The target was a kinesin light chain from Pentapetalae, possibly a single domain of it: MALDDKVMEKMRIDLAELLHVVGRAQEGRMLLEECLLISERFKGKEHPSLVPHLVNLATSYSRSKNFAEAERLLRISLQILMKTVPPDDPSITFPMLNLAVTLYNLHRDEEAEKLALDVLSIREKAFGKESLPVGEALDCLVSIQTRLEKGESELVELLKRVLKVQEKAFGHDSEEVMETLKKIVHYLDKMGVKTEKYPLQKRLSLLRNKHKQMAVY

The starting binder was a nanobody, numbered sequentially along its chain: QVQLQESGGGSVQPGGSLTLSCAASGYTRSIVIVGWFRQAPGKENEGVAAISGDSGITTYADSVKGRFTISRDNAKDTVYLRMNSLKPEDTAIYYCASRTKYGLSWELGAYWGQGTQVTVSS

The predicted pose of the binder on its target:
Amino acid sequence: MALDDKVMEKMRIDLAELLHVVGRAQEGRMLLEECLLISERFKGKEHPSLVPHLVNLATSYSRSKNFAEAERLLRISLQILMKTVPPDDPSITFPMLNLAVTLYNLHRDEEAEKLALDVLSIREKAFGKESLPVGEALDCLVSIQTRLEKGESELVELLKRVLKVQEKAFGHDSEEVMETLKKIVHYLDKMGVKTEKYPLQKRLSLLRNKHKQMAVY
Amino acid sequence: QVQLQESGGGSVQPGGSLTLSCAASGYTRSIVIVGWFRQAPGKENEGVAAISGDSGITTYADSVKGRFTISRDNAKDTVYLRMNSLKPEDTAIYYCASRTKYGLSWELGAYWGQGTQVTVSS
Repeated sequence: MALDDKVMEKMRIDLAELLHVVGRAQEGRMLLEECLLISERFKGKEHPSLVPHLVNLATSYSRSKNFAEAERLLRISLQILMKTVPPDDPSITFPMLNLAVTLYNLHRDEEAEKLALDVLSIREKAFGKESLPVGEALDCLVSIQTRLEKGESELVELLKRVLKVQEKAFGHDSEEVMETLKKIVHYLDKMGVKTEKYPLQKRLSLLRNKHKQMAVY
Repeated sequence: QVQLQESGGGSVQPGGSLTLSCAASGYTRSIVIVGWFRQAPGKENEGVAAISGDSGITTYADSVKGRFTISRDNAKDTVYLRMNSLKPEDTAIYYCASRTKYGLSWELGAYWGQGTQVTVSS
């Protein structure tokens, strides 16, 4: 029975993701709401097991550009975690980073930056500076700081950290690495730092040749 | 890294059928979703069918439901799109795309194929 309940939960979550891909997001949200309601009935409204369901539902609202509803759900998830785990527990960073992205989409960039920096600090301590969770926080921070018009050299240093994480996680020839290299070369060119730019441009040219049949846009 | 190669496009008359293939290579065990998308001239890209890599659950856009079937052959790391009862409105470049489990949470991390042309002429 408990295993069958977990199978049904996973199927609802998977189907909701697929429904979003094909433009049927509201049907997907109904499935995610069902997951949340079932968890509330079994565990209560303040149990940490609700947090993944709250975040999944908030993500669905974000993909439909309802950022106000996404923010509401994410703050509920954070309230639950703040009552049940220490403030430096790495689990709190999952909804916190999603809230930063939501606030970024609401053009509340200073607030988003503060959250992303807090996430980065907690994840660095918990997982290491080159870990994938740190890379996620860094990528978010790059986007926020780009719109805040932070200096190019600071952005390049963040992007180099993102690159290192991506190389480790996805390989040196991945599309993620290629896209990050494009951003680094762009800023180095803008700064006039040609000696550092040229090796990266050469690497990017080689990657473009490998990816030419895979690029569709 | 994951690489995707579409094949099976071509020209057919209205009411005809085609089967598209999306062959995956590289780190294919990381793939969690494969979707088919299409872009008609002058229109935005739209998702038409998707399949979960884990559970095999499928879903479809309303415009193709009942006519298109997505399926997966795990032994060949290949996803298929069987298209029946084709209409001129189905004319587009068809792309397969995949999501991996290591995609960054705030960006949609997807690998895309090159596309294959489907033309339904009346």

All structures and binding outcomes here were computed, and none was measured.

## Variant 1

I57→P/E107→L was predicted to bind far more weakly than the starting design. In CDR2, I57 had rested against target M11 and L18, whereas E107 in CDR3 had no lasting contact. Proline may have removed that packing or bent the loop, but the variant could not be placed reliably enough to tell.

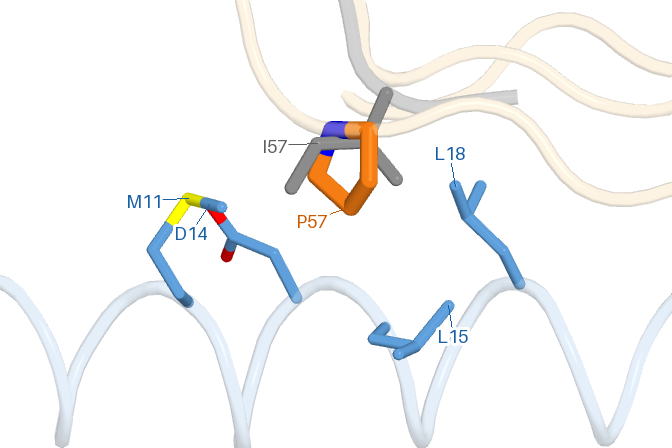
I57→P beside target M11, D14, L15 and L18, with old side chains gray, new ones orange and target residues blue. Dashes in these pictures mark polar contacts in a single prediction; the description keeps to bonds found in a majority of the models.

## Variant 2

Y27→M/A50→M/W106→N also ranked far lower, with no dependable binding mode. Y27 in CDR1 had only grazed target F170, but A50 in CDR2 had sat against target L18 and V21, and W106 in CDR3 against target V101, Y104, C140 and S143. Methionine may have crowded alanine's spot, while small, polar asparagine was probably a poor substitute on a largely hydrophobic patch.

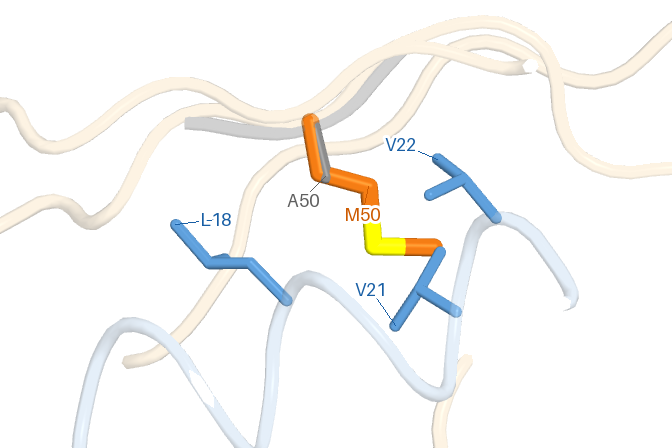
A50→M overlaid on the earlier pose, with target L18, V21 and V22.

## Variant 3

The model judged S52→G/D54→P/S105→R less likely to bind and left its position uncertain. In CDR2, S52 had brushed target D14 and L18, and D54 had formed a salt bridge with target K10. S105 in CDR3 had skimmed target L97. Glycine and proline could have reshaped CDR2, or arginine could have been too bulky.

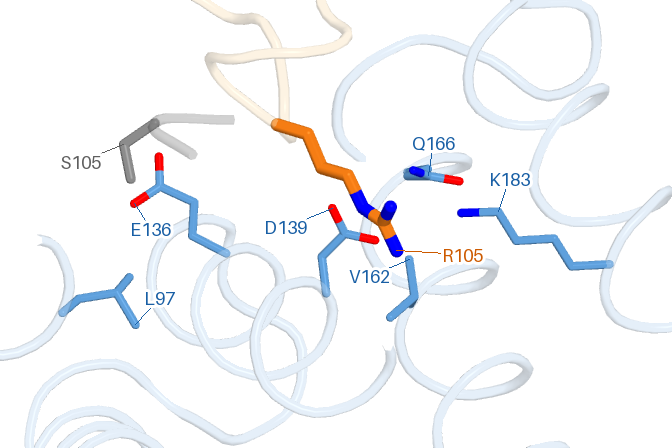
S105→R overlaid on the earlier pose, with target L97, E136, D139, V162, Q166 and K183.

## Variant 4

Y102→N/E107→R ranked lower, again without a trustworthy pose. The binder's Y102 had lain against target L132 and F170, a hydrophobic surface that asparagine would be expected to cover poorly. The mutation at 107 reversed a charge with no steady partner, and its share of the loss was unclear.

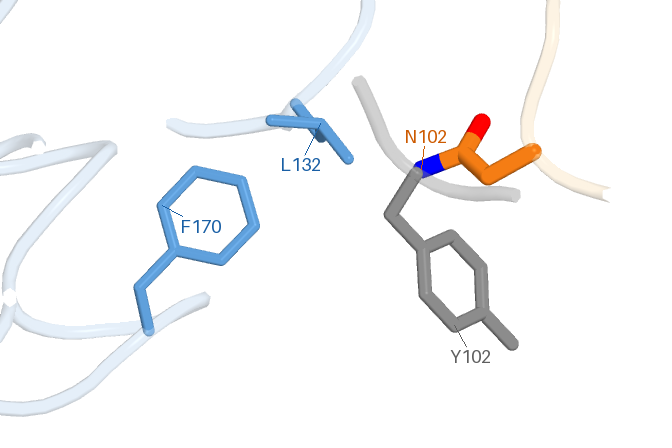
Y102→N near target L132 and F170.

## Variant 5

Predicted binding weakened with D54→E/W106→P, and no clear pose emerged. Glutamate kept the charge that had paired with target K10. Proline seemed the likelier cause, since it removed the large ring from the patch around target V101 and constrained the CDR3 backbone.

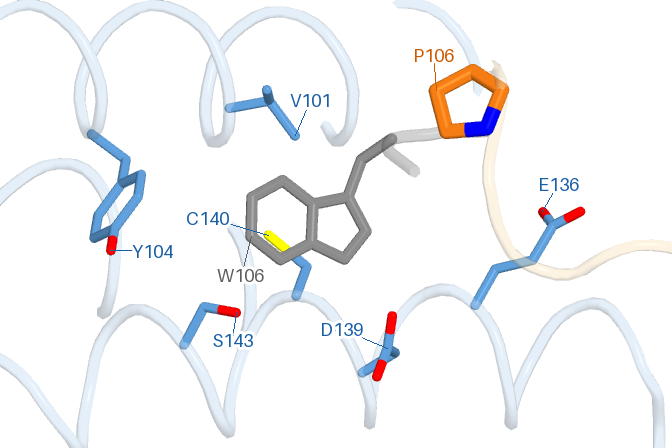
W106→P overlaid on the earlier pose, with target V101, Y104, E136, D139, C140 and S143.

## Variant 6

D54→E/S55→G ranked about level with the current lead, still the starting design, and was not kept. E54 made only glancing contact with target K10, G55 lost serine's hydrogen bond to target D14, and framework Q3 left target M214. These contacts therefore looked dispensable, which also pointed to proline as the problem in variant 5.

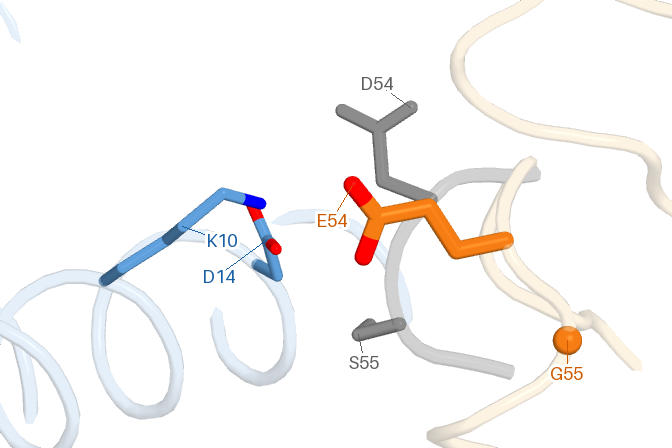
D54→E/S55→G with target K10 and D14.

## Variant 7

S52→A/W106→Y was less likely to bind, by the model. The binder's S52 had been marginal to the interface, while W106 had been well engaged. Tyrosine's different shape and hydroxyl may have suited the patch around target V101 less well, but without a reliable pose, neither mutation could be singled out.

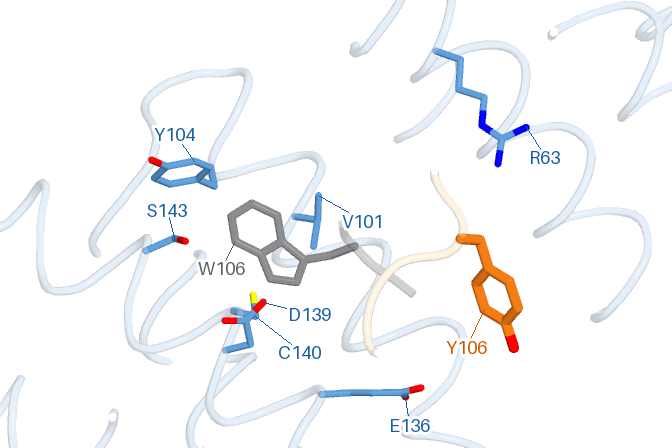
W106→Y overlaid on the earlier pose, with target R63, V101, Y104, E136, D139, C140 and S143.

## Variant 8

I33→V/R99→Y fell far down the ranking and yielded no convincing complex. I33 in CDR1 had leaned on target E17 and L18, and R99 in CDR3 had formed a salt bridge with that same E17. Shortening one side chain and neutralizing the other plausibly undermined this shared site, even though it removed a possible repulsion from target R63.

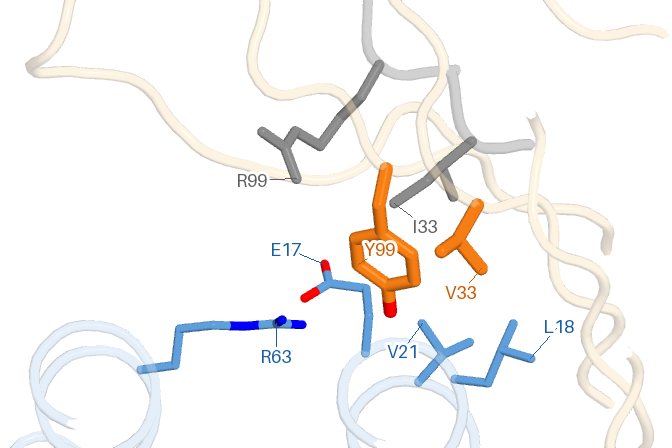
I33→V/R99→Y with target E17, L18, V21 and R63.

## Variant 9

Y102→W/W106→I/Y111→V was predicted to bind more weakly, with its placement unresolved. It changed CDR3 aromatics that had met the target around L132, V101 and E175, respectively. Valine could not replace Y111's hydrogen bond to target E176, and the other new side chains may have fitted poorly despite being hydrophobic.

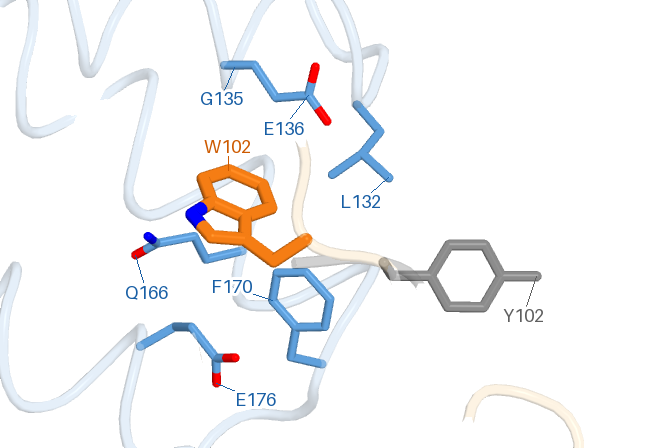
Y102→W with target L132, G135, E136, Q166, F170 and E176.

## Variant 10

S52→A/S105→T ranked lower, and the model settled on no firm pose. Both mutations were conservative, and the original serines had only skirted the target, near D14 and L18 in one case and L97 in the other. The contacts did not explain the drop.

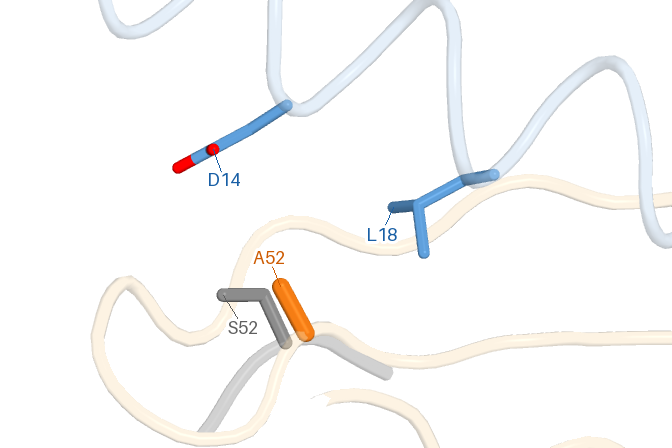
S52→A near target D14 and L18.

## Variant 11

With S52→A/G103→R, the model found binding less likely and gave no secure placement. G103 in CDR3 had made only slight contact with target E136, an acid that arginine might have complemented. The old contacts offered no clear reason for the loss.

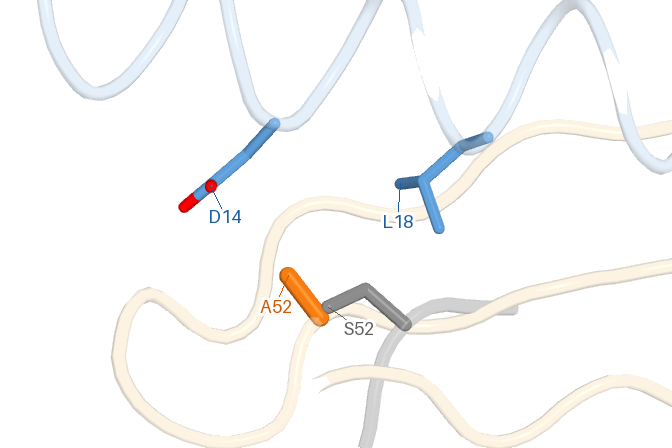
S52→A with target D14 and L18.

## Variant 12

V32→R/L108→K was predicted to bind more tightly and became the current lead. V32 in CDR1 had lacked a steady partner, but R32 formed salt bridges with target D14 and E17, acids about a turn apart on one helix. Position 108 in CDR3 stayed out of steady contact, and framework Q1 lost its packing against target S174. The new charge pairing was the likeliest source of the gain, though arginine was not tested alone.

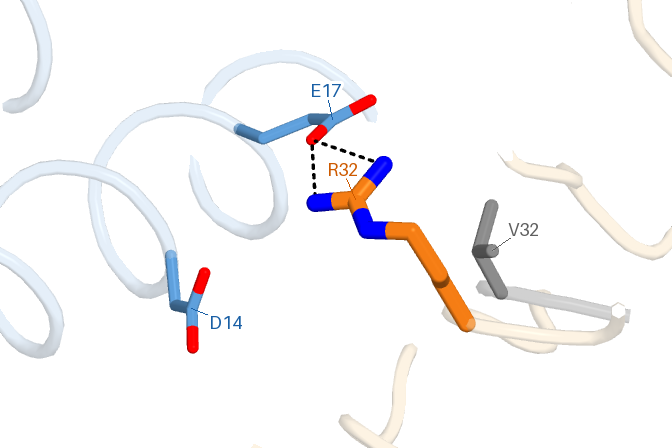
V32→R with target D14 and E17.

## Variant 13

Adding S105→T/A110→F raised the ranking again, and this variant took over as the current lead. Neither CDR3 position had held a steady contact in the previous lead. The binder shifted, with T105 settling against target F94 and L97 and hydrogen bonding to target E136, while F110 reached target V21.

Threonine's methyl and hydroxyl seemed to suit that mixed surface. However, S105→T had also been in the lower-ranked variant 10, so any benefit may have depended on the surrounding mutations.

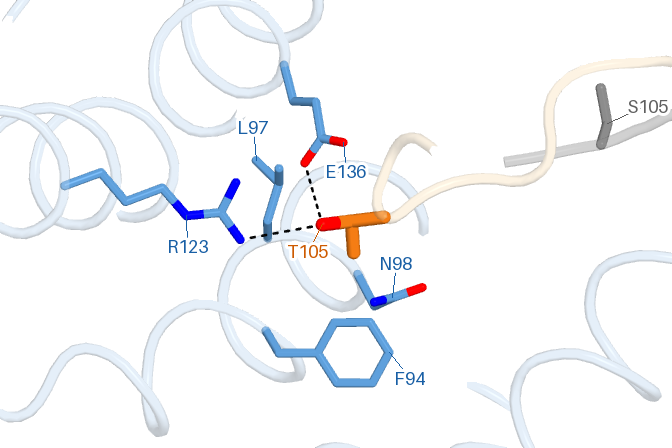
S105→T, with the old binder overlaid on the new pose, beside target F94, L97, N98, R123 and E136.

## Variant 14

R32→H/S52→A left predicted binding essentially unchanged, so the current lead stayed. The binder's H32 replaced a salt bridge to target E17 with a hydrogen bond, and A52 made firmer contact with target L18. Binder Q1 regained target S174, while binder L104 lost target L132. A polar partner for E17 may have been enough, or the changes may have offset each other. Alanine at 52, present in several earlier losses, was tolerated here.

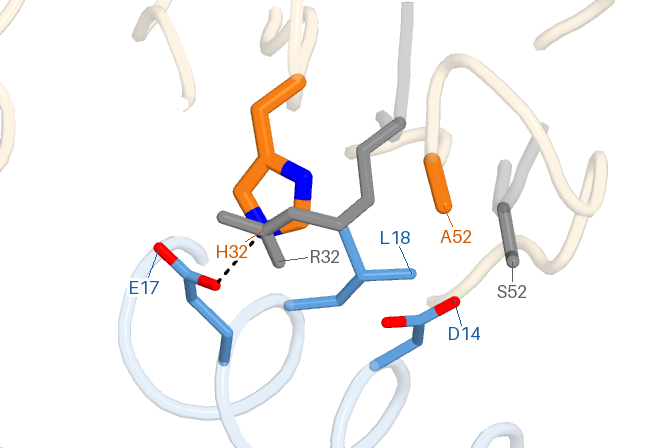
R32→H/S52→A with target D14, E17 and L18.

## Variant 15

S52→L/E107→L ranked about the same as the current lead and was set aside. L52 pressed against target D14 and L18 where serine had only brushed them, L107 reached target V101, and binder R32 regained its salt bridge to target D14.

However, binder A50, I57 and L104 lost their packing on target L18, M11 and L132, respectively, and binder D62 approached the like-charged target E27. The leucines apparently traded old contacts for new ones.

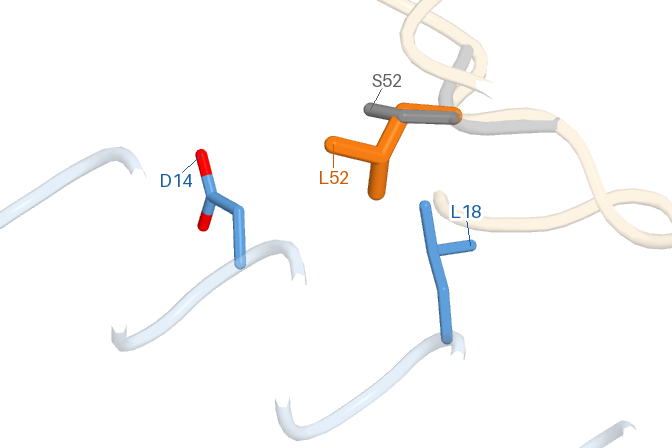
S52→L, with the old binder overlaid on the new pose, beside target D14 and L18.

## Variant 16

G53→R/G103→R/W106→M was predicted to bind more tightly and replaced the current lead. There, W106 had touched target V101, D139 and C140. M106 lay against target V101, Y104, C140 and S143, with a backbone hydrogen bond to target D139. Binder Q1 and L104 also gained target F170, and binder Y102 gained target L132.

R53 in CDR2 found no steady partner, and R103 only grazed target V101 and E136. Flexible, hydrophobic methionine may have fitted the shifted pose better than tryptophan, but its effect was not separated from that of the arginines.

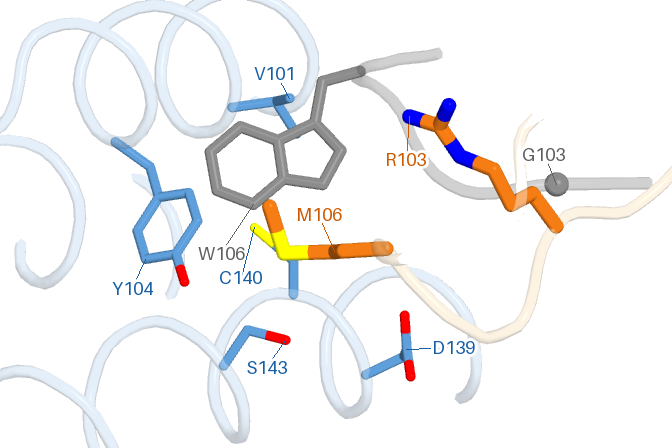
W106→M/G103→R, with the old binder overlaid on the new pose, beside target V101, Y104, D139, C140 and S143.

## The final design and what the predictions favored

Variant 16 was the best overall, carrying V32→R/G53→R/G103→R/S105→T/W106→M/L108→K/A110→F. It ranked far above the start, with moderate confidence in its modelled interface.

Final sequence: QVQLQESGGGSVQPGGSLTLSCAASGYTRSIRIVGWFRQAPGKENEGVAAISRDSGITTYADSVKGRFTISRDNAKDTVYLRMNSLKPEDTAIYYCASRTKYRLTMEKGFYWGQGTQVTVSS

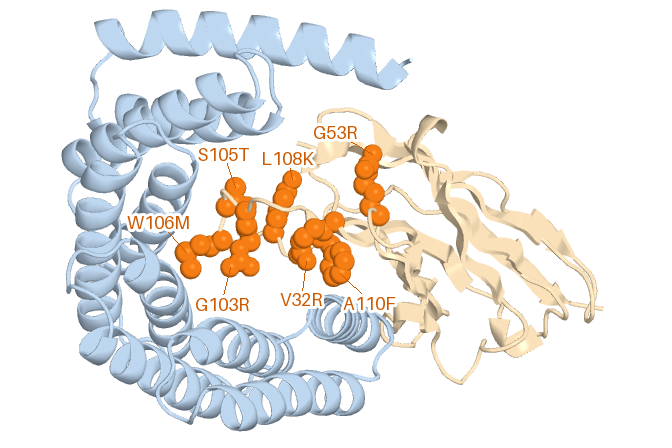
The final complex, with the target pale blue, the binder pale orange and mutated side chains as orange spheres.

The predictions favored hydrophobic cover for target M11, L18, V21 and V22, supplied by binder I33, F37, a small A50, I57 and T59. Next to that patch, they favored positive or hydrogen-bonding partners for target E17, provided by binder R32 and R99. Binder T59 and the backbone of Y60 added hydrogen bonds to target R24.

In CDR3, they favored methionine or tryptophan at 106 for the patch around target V101, with Y102 and L104 covering target L132 and F170. Binder Y111 hydrogen bonded to target E176, and backbone bonds from T105 and M106 reached target D139. The earlier packing by T105 and F110 did not persist, and the polar contacts of D54 and S55 seemed optional.

The predictions argued against proline at binder 54, 57 or 106, asparagine at 102 or 106, enlarging A50, and trimming I33 while removing R99's charge. Because every variant combined mutations, these remained inferences about individual residues.